Let me begin with the starting design, a 68-residue minibinder, and its target, a nucleotidyltransferase domain-containing protein from Pseudomonadota. Everything I say about structure or binding comes from computation; none of it was measured at the bench.

The target sequence: MIAEGQAIGEYLEHAAALQKSVSAKLRAGPPTLTQAEMDALRYEITDAVDDLRGERSAPELLAIGAMLYPRLAELALRGRGRWSGVGKWTPRLLAEEDHTLGDRFDTAFRALFAASQPGPVIALAESELTPHGGRLFEGDRRTAPPDWRA

The starting binder: DDDDEEAFEEMEELLEQLKELYKKVKKAGGSSEPAKPFLKFLRPLIEIAEMMIESMENRILRRRRRRR

The two are predicted to dock like this:
């Protein structure tokens, strides 16, 4: 009775310390992407956006969008120094970073997946690429430093 | 790099401590009224730590495979 209440109090103090540690790590963000890693991500997104601009069937748009969604979210989050994740974490992390950003992702990809309308996703991708220098085509990668000592 | 691996190890330690605390609360309280909200408080912290570790693990493993 008294010992159980005392144990709960000690656990609460420990949980508060651990919560502070988790929050600090989350706020600090992951280690910074190298330039080569950022450029690889920009290239993949650029390539997928170009695929969306072509004459595509609904199944092809679905396949392209399914590949693009996690990569674009990774650019958006990592470009802001925030954690990226997989699966259910992706929309959670976007909304936590910026509620408007999360809403844009949801609206854009619903238009693509449900209505085969790639326009909003293309616009979103262009706006997220802009702070990092915009689109990156295969030829532009020749200037990226090799990542052999990182 | 070395900083990434240190950060990964720090996150693994944090997750281990969270899981140990979760087990202690569950064992000490069982299904008591004070323990239930406590476990609900800890669960999201564990999930966040797991997400961060998974994100770093995939990056570290990709770097190691490219170097091999």
């Amino acid at each position: 009775m008294i010992a159980e209440g005392q144990a709960i109090g000690e656990y609460l103090e420990h949980a508060a310390a651990l919560q502070k540690s988790v929050s600090a790590k989350l706020r600090a963000g992951p280690p910074t992407l190298t330039q080569a890693e950022m450029d690889a991500l920009r290239y993949e997104i650029t390539d997928a956006v170009d695929d969306l601009r072509g004459e595509r069937s609904a199944p092809e748009l679905l396949a392209i969008g399914a590949m693009l969604y996690p990569r674009l979210a990774e650019l958006a989050l990592r470009g802001r120094g925030r954690w990226s994740g997989v699966g259910k974490w992706t929309p959670r992390l976007l909304a936590e970073e910026d509620h408007t950003l999360g809403d844009r992702f949801d609206t854009a990809f619903r238009a693509l997946f449900a209505a085969s309308q790639p326009g909003p996703v293309i616009a979103l991708a262009e706006s997220e690429l802009t702070p990092h220098g915009g689109r990156l085509f295969e030829g532009d990668r020749r200037t990226a430093p090799p990542d052999w000592r990182a | 790099d070395d900083d990434d691996e240190e950060a990964f190890e720090e996150m693994e330690e944090l997750l281990e401590q969270l899981k140990e605390l979760y087990k202690k609360v569950k064992k000490a309280g069982g299904s008591s009224e004070p323990a239930k909200p406590f476990l609900k408080f800890l669960r999201p912290l564990i999930e966040i730590a797991e997400m961060m570790i998974e994100s770093m693990e995939n990056r570290i493993l990709r770097r190691r495979r490219r170097r091999r």

The binder was modelled as two helices lying against the target. Leu14, Leu18 and Leu21 from helix 1, with Phe38, Phe41, Leu45 and Ile48 from helix 2, covered a greasy strip of target helix running from Tyr11 through Ala15, Leu18 and Val22 to Leu26. Further along helix 2, Met51, Met52 and Met56 sat around the target's Trp83, with Met51 also reaching Trp89 and Leu93. Charge framed this core: the binder's Glu10 paired with the target's Lys25, while Arg59 and Arg63 both paired with the target's Glu37. Ser55 hydrogen-bonded to the backbone of the target's Ser84.

Trial 1 scored the I48F variant; the predicted verdict was detrimental, by a wide margin. Ile48, on helix 2, had packed against the target's Val22 and Leu26. With Phe there, the model gave no pose reliable enough to read contacts from. Perhaps the larger aromatic ring was too bulky for the space. The starting design remained the current lead.

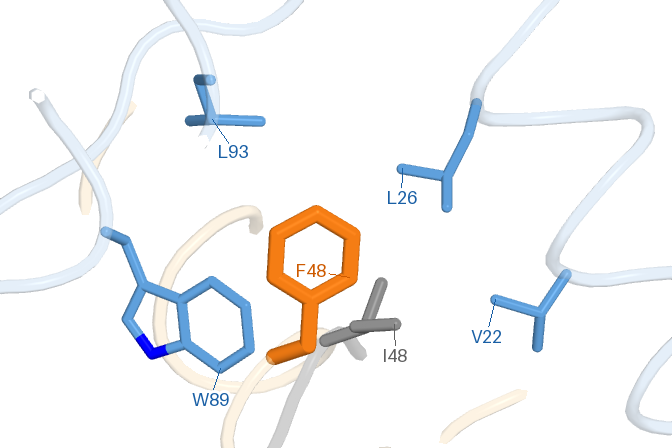
Close-up of I48F, with the old side chain in gray, the new one in orange and the target's Val22, Leu26, Trp89 and Leu93 in blue. In every panel, a dashed line is a polar contact in that particular model; only those that persist from model to model count as bonds in the text.

In trial 2, the binder bearing R63L was predicted to stick to the target about as well as the current lead, which stayed in place. Arg63, late in helix 2, had formed a salt bridge with the target's Glu37; Leu63 made no lasting contact. The binder's Arg59 also lost a hydrogen bond to the backbone of Pro31. The salt bridge probably contributed little to the prediction.

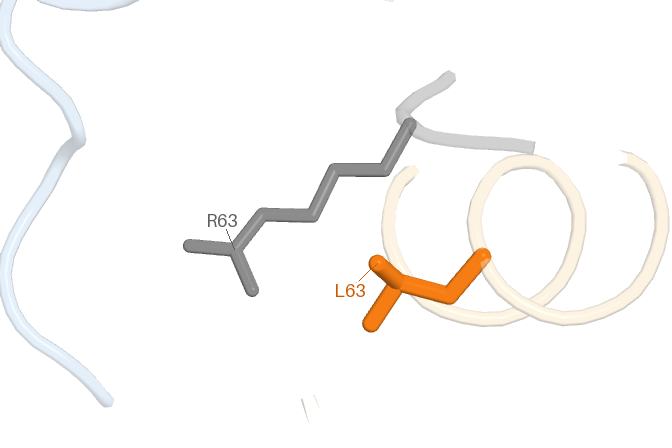
Close-up of R63L, with the old binder laid onto the new pose and no target residue close enough to be drawn.

Trial 3 paired two helix 1 substitutions, L21Y/K24D, and together they weakened predicted binding severely. Tyr21 kept Leu21's neighbors, the target's Tyr11, His14, Ala15 and Leu18, and even added a hydrogen bond to the backbone of Tyr11. Asp24 nearly lost the contact Lys24 had made with Tyr11, and the binder's Phe38 let go of Ala15. Those changes don't explain so large a drop, and the two substitutions can't be separated. The lead did not change.

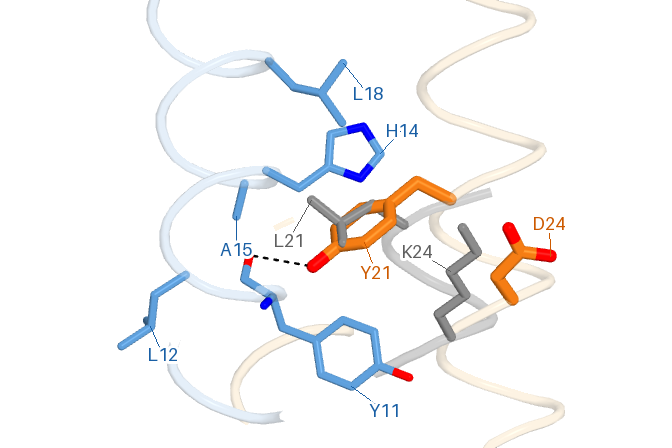
Close-up of L21Y/K24D, with the target's Tyr11, Leu12, His14, Ala15 and Leu18.

Trial 4 was L14T/M51Y, and predicted engagement of the target waned sharply. Leu14 had packed on the target's Ser21 and Val22, and Met51 on Trp83, Trp89 and Leu93. Neither replacement could be placed with confidence. Thr is smaller and more polar than Leu, which may have suited that greasy spot poorly, but Tyr51 could equally have been at fault. The starting design was still the lead.

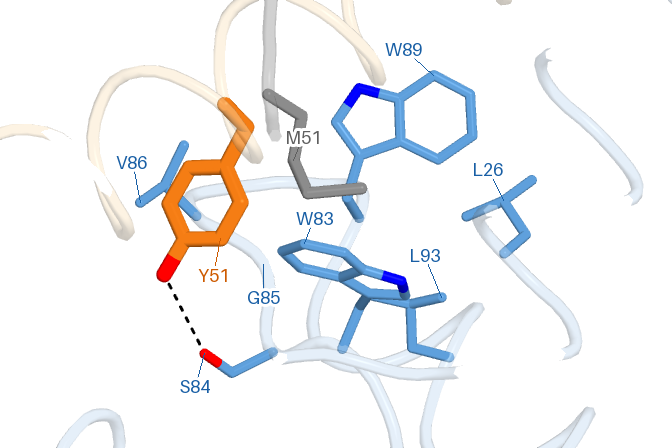
Close-up of M51Y, with the target's Leu26, Trp83, Ser84, Gly85, Val86, Trp89 and Leu93.

In trial 5, the E10A/E54K change seemed to do nothing to predicted binding. Ala10 gave up Glu10's salt bridge with the target's Lys25 and hardly met that residue at all. On helix 2, Glu54 had rested against Val86, while Lys54 found no stable partner. Both sites were probably marginal, although opposing effects could have cancelled. We kept the same lead.

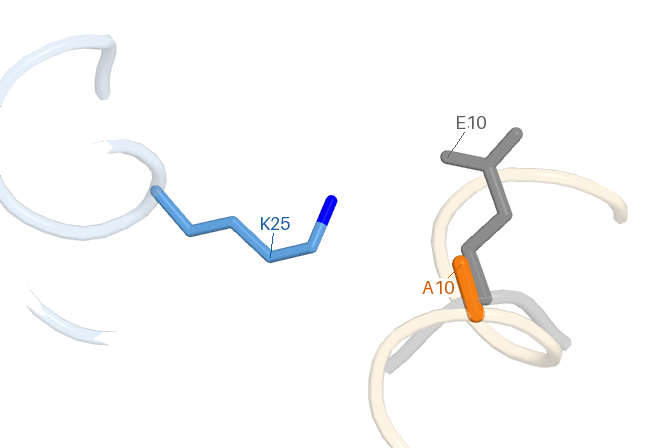
Close-up of E10A, with the target's Lys25.

Trial 6, L18V/R63V, is worth a look, because it didn't move predicted binding. The binder's Val18 still packed on the target's Leu18, as the binder's Leu18 had. Val63 lost the salt bridge with Glu37 and only grazed it, and Arg59 again lost its hydrogen bond to the backbone of Pro31. Val is shorter than Leu but still greasy, which presumably was enough at position 18. The lead stood.

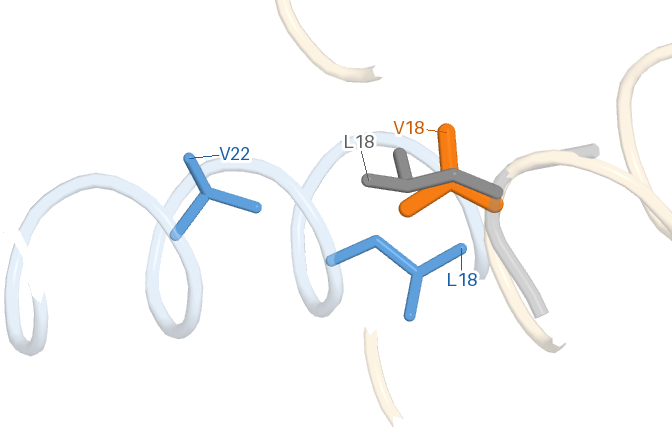
Close-up of L18V, with the target's Leu18 and Val22.

Trial 7 returned to position 48 and scored the I48T variant; the predicted verdict was inconsequential. Thr48 held the same two target neighbors as Ile48, Val22 and Leu26. Thr is close to Ile in shape, and a little smaller, so it probably filled much the same space despite its hydroxyl. The lead remained as it was.

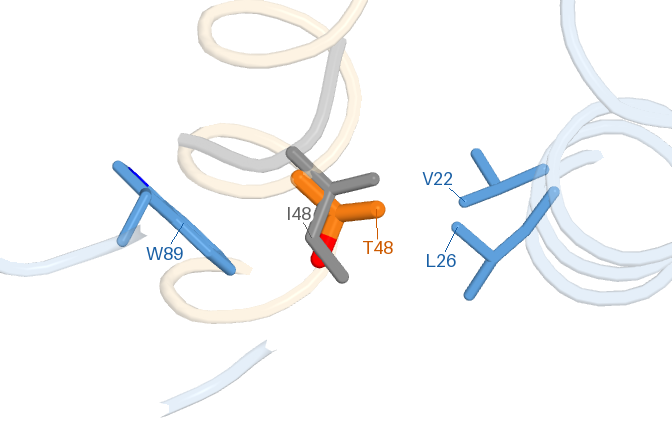
Close-up of I48T, with the target's Val22, Leu26 and Trp89.

In trial 8, the binder bearing L45I/I48L was predicted to stick less well than the current lead. Ile45 kept Leu45's contacts with the target's Gln19 and Val22, and Leu48 kept Val22 and Leu26 while adding Trp89. Nearby, though, Leu14 lost Val22, and Met51 exchanged Trp83 for Gly85. Those knock-on losses may have mattered, but we can't say which substitution caused them. The starting design stayed in front.

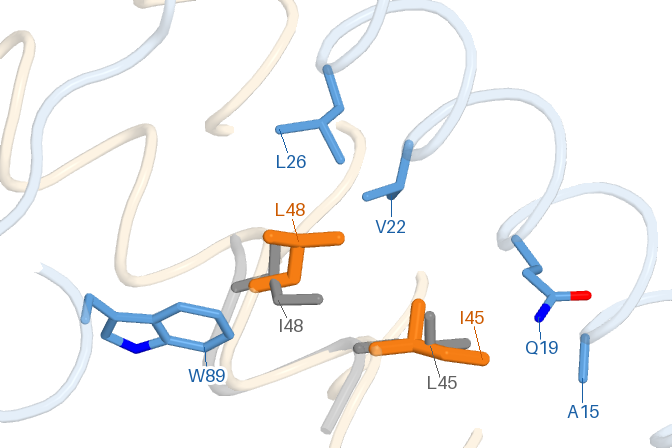
Close-up of L45I/I48L, with the target's Ala15, Gln19, Val22, Leu26 and Trp89.

Trial 9 was a single substitution, S55E, and it strengthened predicted binding to the target. Ser55 had packed on Trp83 and hydrogen-bonded to the backbone of Ser84. Glu55 kept both and added a salt bridge with the target's Arg78, plus hydrogen bonds to the backbone of Gly85 and the side chain of Ser84. The likely reason is a negative charge placed beside a positive one. S55E was carried forward as the current lead.

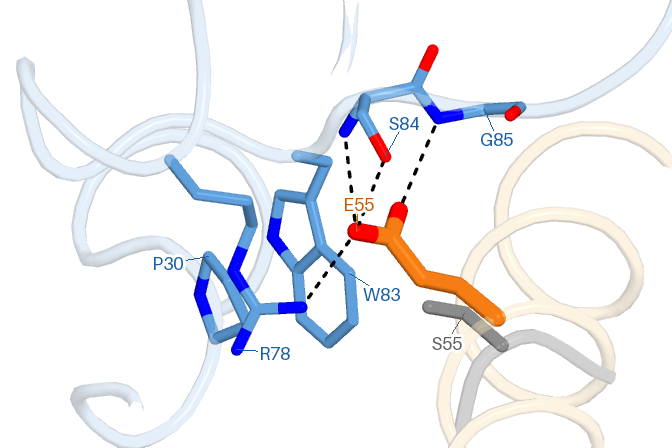
Close-up of S55E, with the target's Pro30, Arg78, Trp83, Ser84 and Gly85.

Trial 10 put M56P/R59A onto that lead, and predicted engagement waned drastically. Met56 had packed on the target's Pro31 and Trp83. Arg59 had paired with Glu37, hydrogen-bonded to the backbone of Pro31 and Thr32, and sat uncomfortably close to Arg78. No trustworthy pose came back for either replacement. Proline tends to disrupt a helix, so Pro56 is a plausible culprit, though Ala59 isn't cleared. The S55E design held its place.

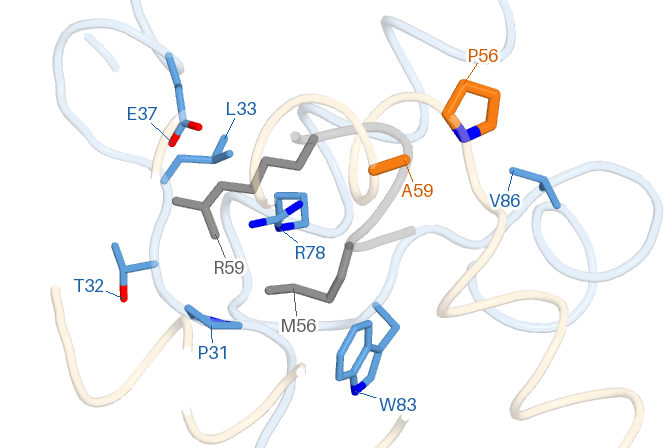
Close-up of M56P/R59A, with the variant laid onto the earlier design's pose and the target's Pro31, Thr32, Leu33, Glu37, Arg78, Trp83 and Val86.

In trial 11, the M51A/E55R change seemed to hurt predicted binding badly, and the whole pose shifted. Ala51 kept Trp89 but lost Gly85 and Leu93. Arg55 gave up the salt bridge with the target's Arg78 and formed one with Glu74 instead. Ala's small side chain probably left the pocket around position 51 underfilled, but the shift blurs any finer reading. The lead was unchanged.

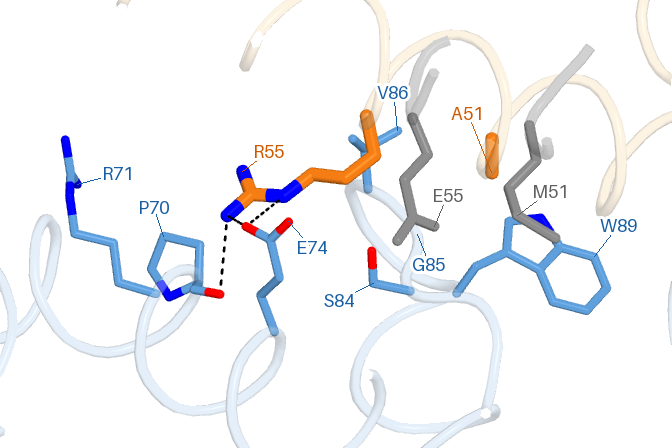
Close-up of M51A/E55R, with the target's Pro70, Arg71, Glu74, Ser84, Gly85, Val86 and Trp89.

Trial 12, A7E/F38L, is worth a look, because it improved predicted binding to the target. Ala7 had only brushed Pro31; Glu7 packed there and formed a salt bridge with Lys25. Leu38 kept Phe38's contacts with Tyr11 and Leu12 but lost Ala15, which the binder's Leu42 picked up. The new charge pairing may have helped, though the two substitutions were never tested apart. Both joined S55E in the new lead.

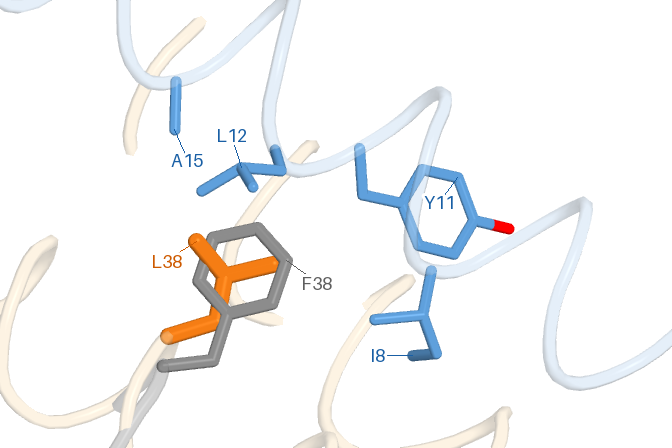
Close-up of F38L, with the target's Ile8, Tyr11, Leu12 and Ala15.

Trial 13 scored the R63Q variant; the predicted verdict was inconsequential. Gln63 replaced Arg63's salt bridge with a hydrogen bond to the same residue, the target's Glu37, and packed against it. Meanwhile Arg59 lost its packing on Glu37, and the binder's Arg66 came near the target's Arg71, like charge facing like. As with Leu and Val before it, losing the positive charge at 63 appeared to cost little. The lead carried on unaltered.

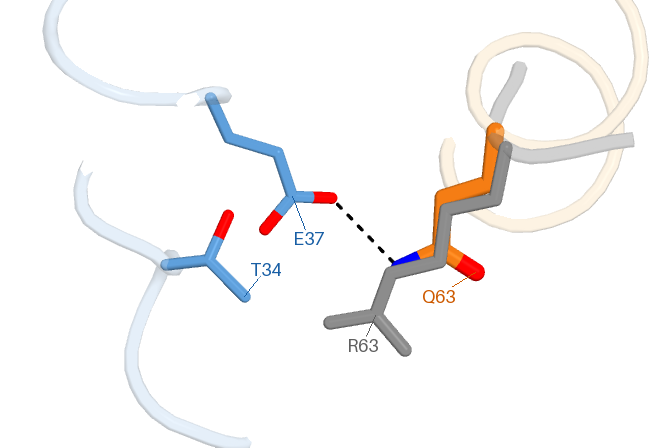
Close-up of R63Q, with the target's Thr34 and Glu37.

In trial 14, the binder bearing M11L/R59I was predicted to stick better than the current lead. Leu11 kept Met11's packing on the target's Lys25 but dropped Trp83. Ile59 gave up Arg59's salt bridge with Glu37 and its backbone hydrogen bonds, and packed on Arg78 instead. Elsewhere, Arg63 gained a hydrogen bond to the backbone of Thr32, and Met51 regained Trp83. Removing a positive charge from beside Arg78 may have helped, but the pair shares the credit. Both were carried forward.

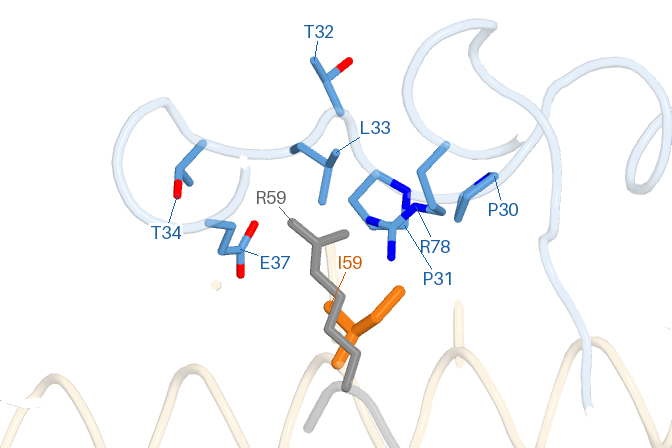
Close-up of R59I, with the target's Pro30, Pro31, Thr32, Leu33, Thr34, Glu37 and Arg78.

Trial 15, L45M, left predicted binding unchanged. Met45 still packed on the target's Gln19, though it lost Leu45's contact with Val22. Both side chains are greasy and similar in size, which probably explains the tolerance. The lead stayed put.

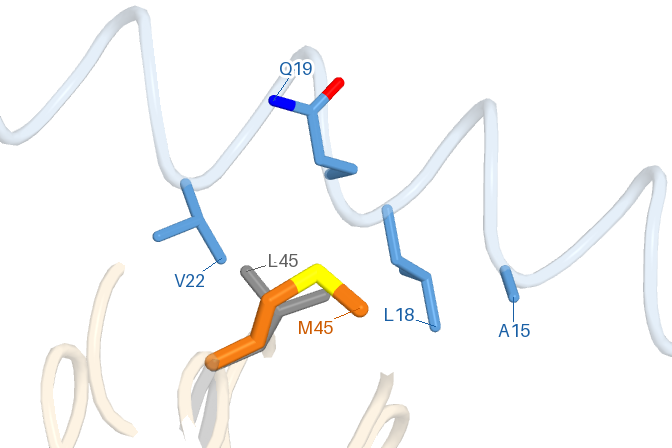
Close-up of L45M, with the target's Ala15, Leu18, Gln19 and Val22.

Trial 16 was L11F/Q17P, and predicted engagement of the target waned. Phe11 kept Lys25 and added Trp83, while Pro17 still met the target's Leu18, as Gln17 had. Glu7, however, lost its salt bridge with Lys25. A proline within helix 1 may have disturbed the helix, but Phe11 can't be ruled out. The lead did not move.

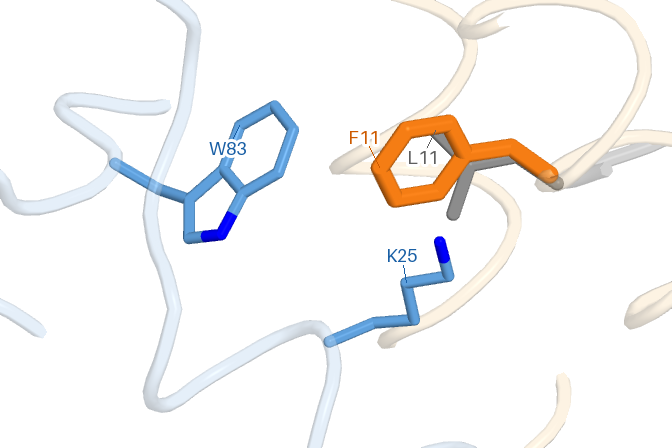
Close-up of L11F, with the target's Lys25 and Trp83.

In trial 17, the E7D/L11W change seemed to hurt predicted binding. Trp11 kept Lys25 and gained Trp83, much as Phe11 had. Asp7 lost the salt bridge with Lys25 and found no dependable contact, probably because Asp is one carbon shorter than Glu. Which substitution did the damage remains open. The same lead continued.

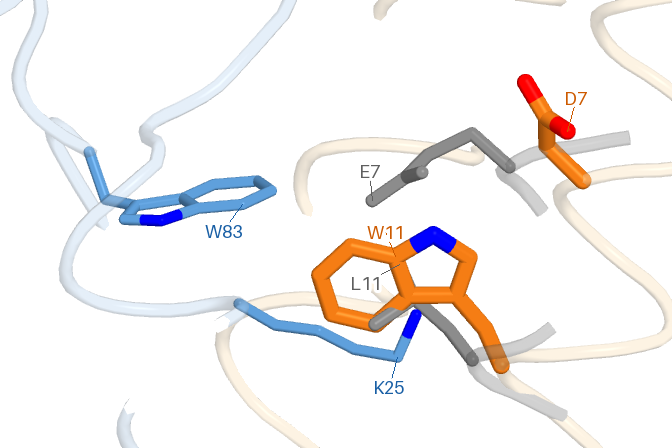
Close-up of E7D/L11W, with the target's Lys25 and Trp83.

Trial 18, A28L/E55K, is worth a look, because it didn't move predicted binding. Leu28 packed on the target's Ile8 and Tyr11, where Ala28 had scarcely made contact. Lys55 swapped Glu55's salt bridge with Arg78 for one with Glu74, keeping Trp83 and Ser84 but losing the backbone hydrogen bonds. One opposite-charge pairing may have stood in for another. The lead was retained.

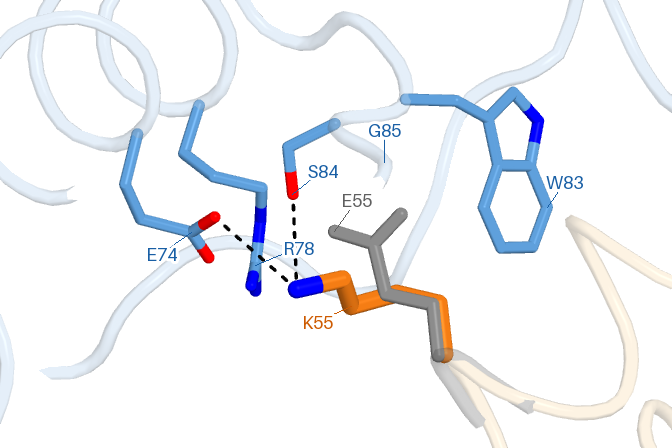
Close-up of E55K, with the target's Glu74, Arg78, Trp83, Ser84 and Gly85.

So the overall best was the trial 14 design, carrying A7E, M11L, F38L, S55E and R59I. It was predicted to bind far better than the starting design, with a confidently modelled interface.

The final binder: DDDDEEEFEELEELLEQLKELYKKVKKAGGSSEPAKPLLKFLRPLIEIAEMMIEEMENIILRRRRRRR

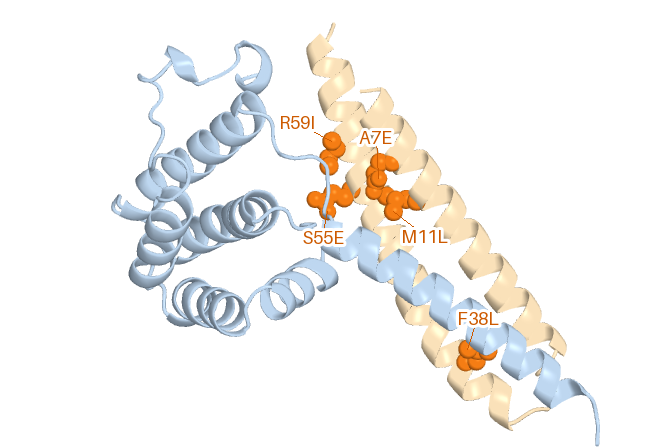
The whole final complex, with the target in pale blue, the binder in pale orange and the side chains that differ from the start as orange spheres.

What, then, does this target want from a binder? The predictions favor a greasy core along the strip from Tyr11 to Leu26. Binder positions 14, 18, 21, 38, 41, 45 and 48 carry it, and medium-sized hydrophobic side chains suit it. Position 18 accepted Val alongside a change elsewhere, 45 accepted Met, and 48 accepted Thr but not Phe. Around Trp83, Trp89 and Leu93, Met51 is best kept, since both variants that replaced it fared far worse, though each carried a second substitution.

At position 55, the predictions favor Glu, facing Arg78 and the loop at Ser84 and Gly85. That is the clearest single lesson here. Lys was tolerated there alongside A28L, with Glu74 as its partner. Glu7 facing Lys25 and a greasy residue at 59 near Arg78 both belong to improved designs, but neither was isolated. Position 63 is forgiving: Leu and Gln changed little on their own.

As for what to avoid, the predictions argue against a large aromatic at 48 and, more tentatively, against prolines within either helix, a shortened acid at 7, and bulky aromatics at 11. Extra contacts alone were no guarantee: Phe11 and Trp11 each gained Trp83 in designs that were predicted to bind less well.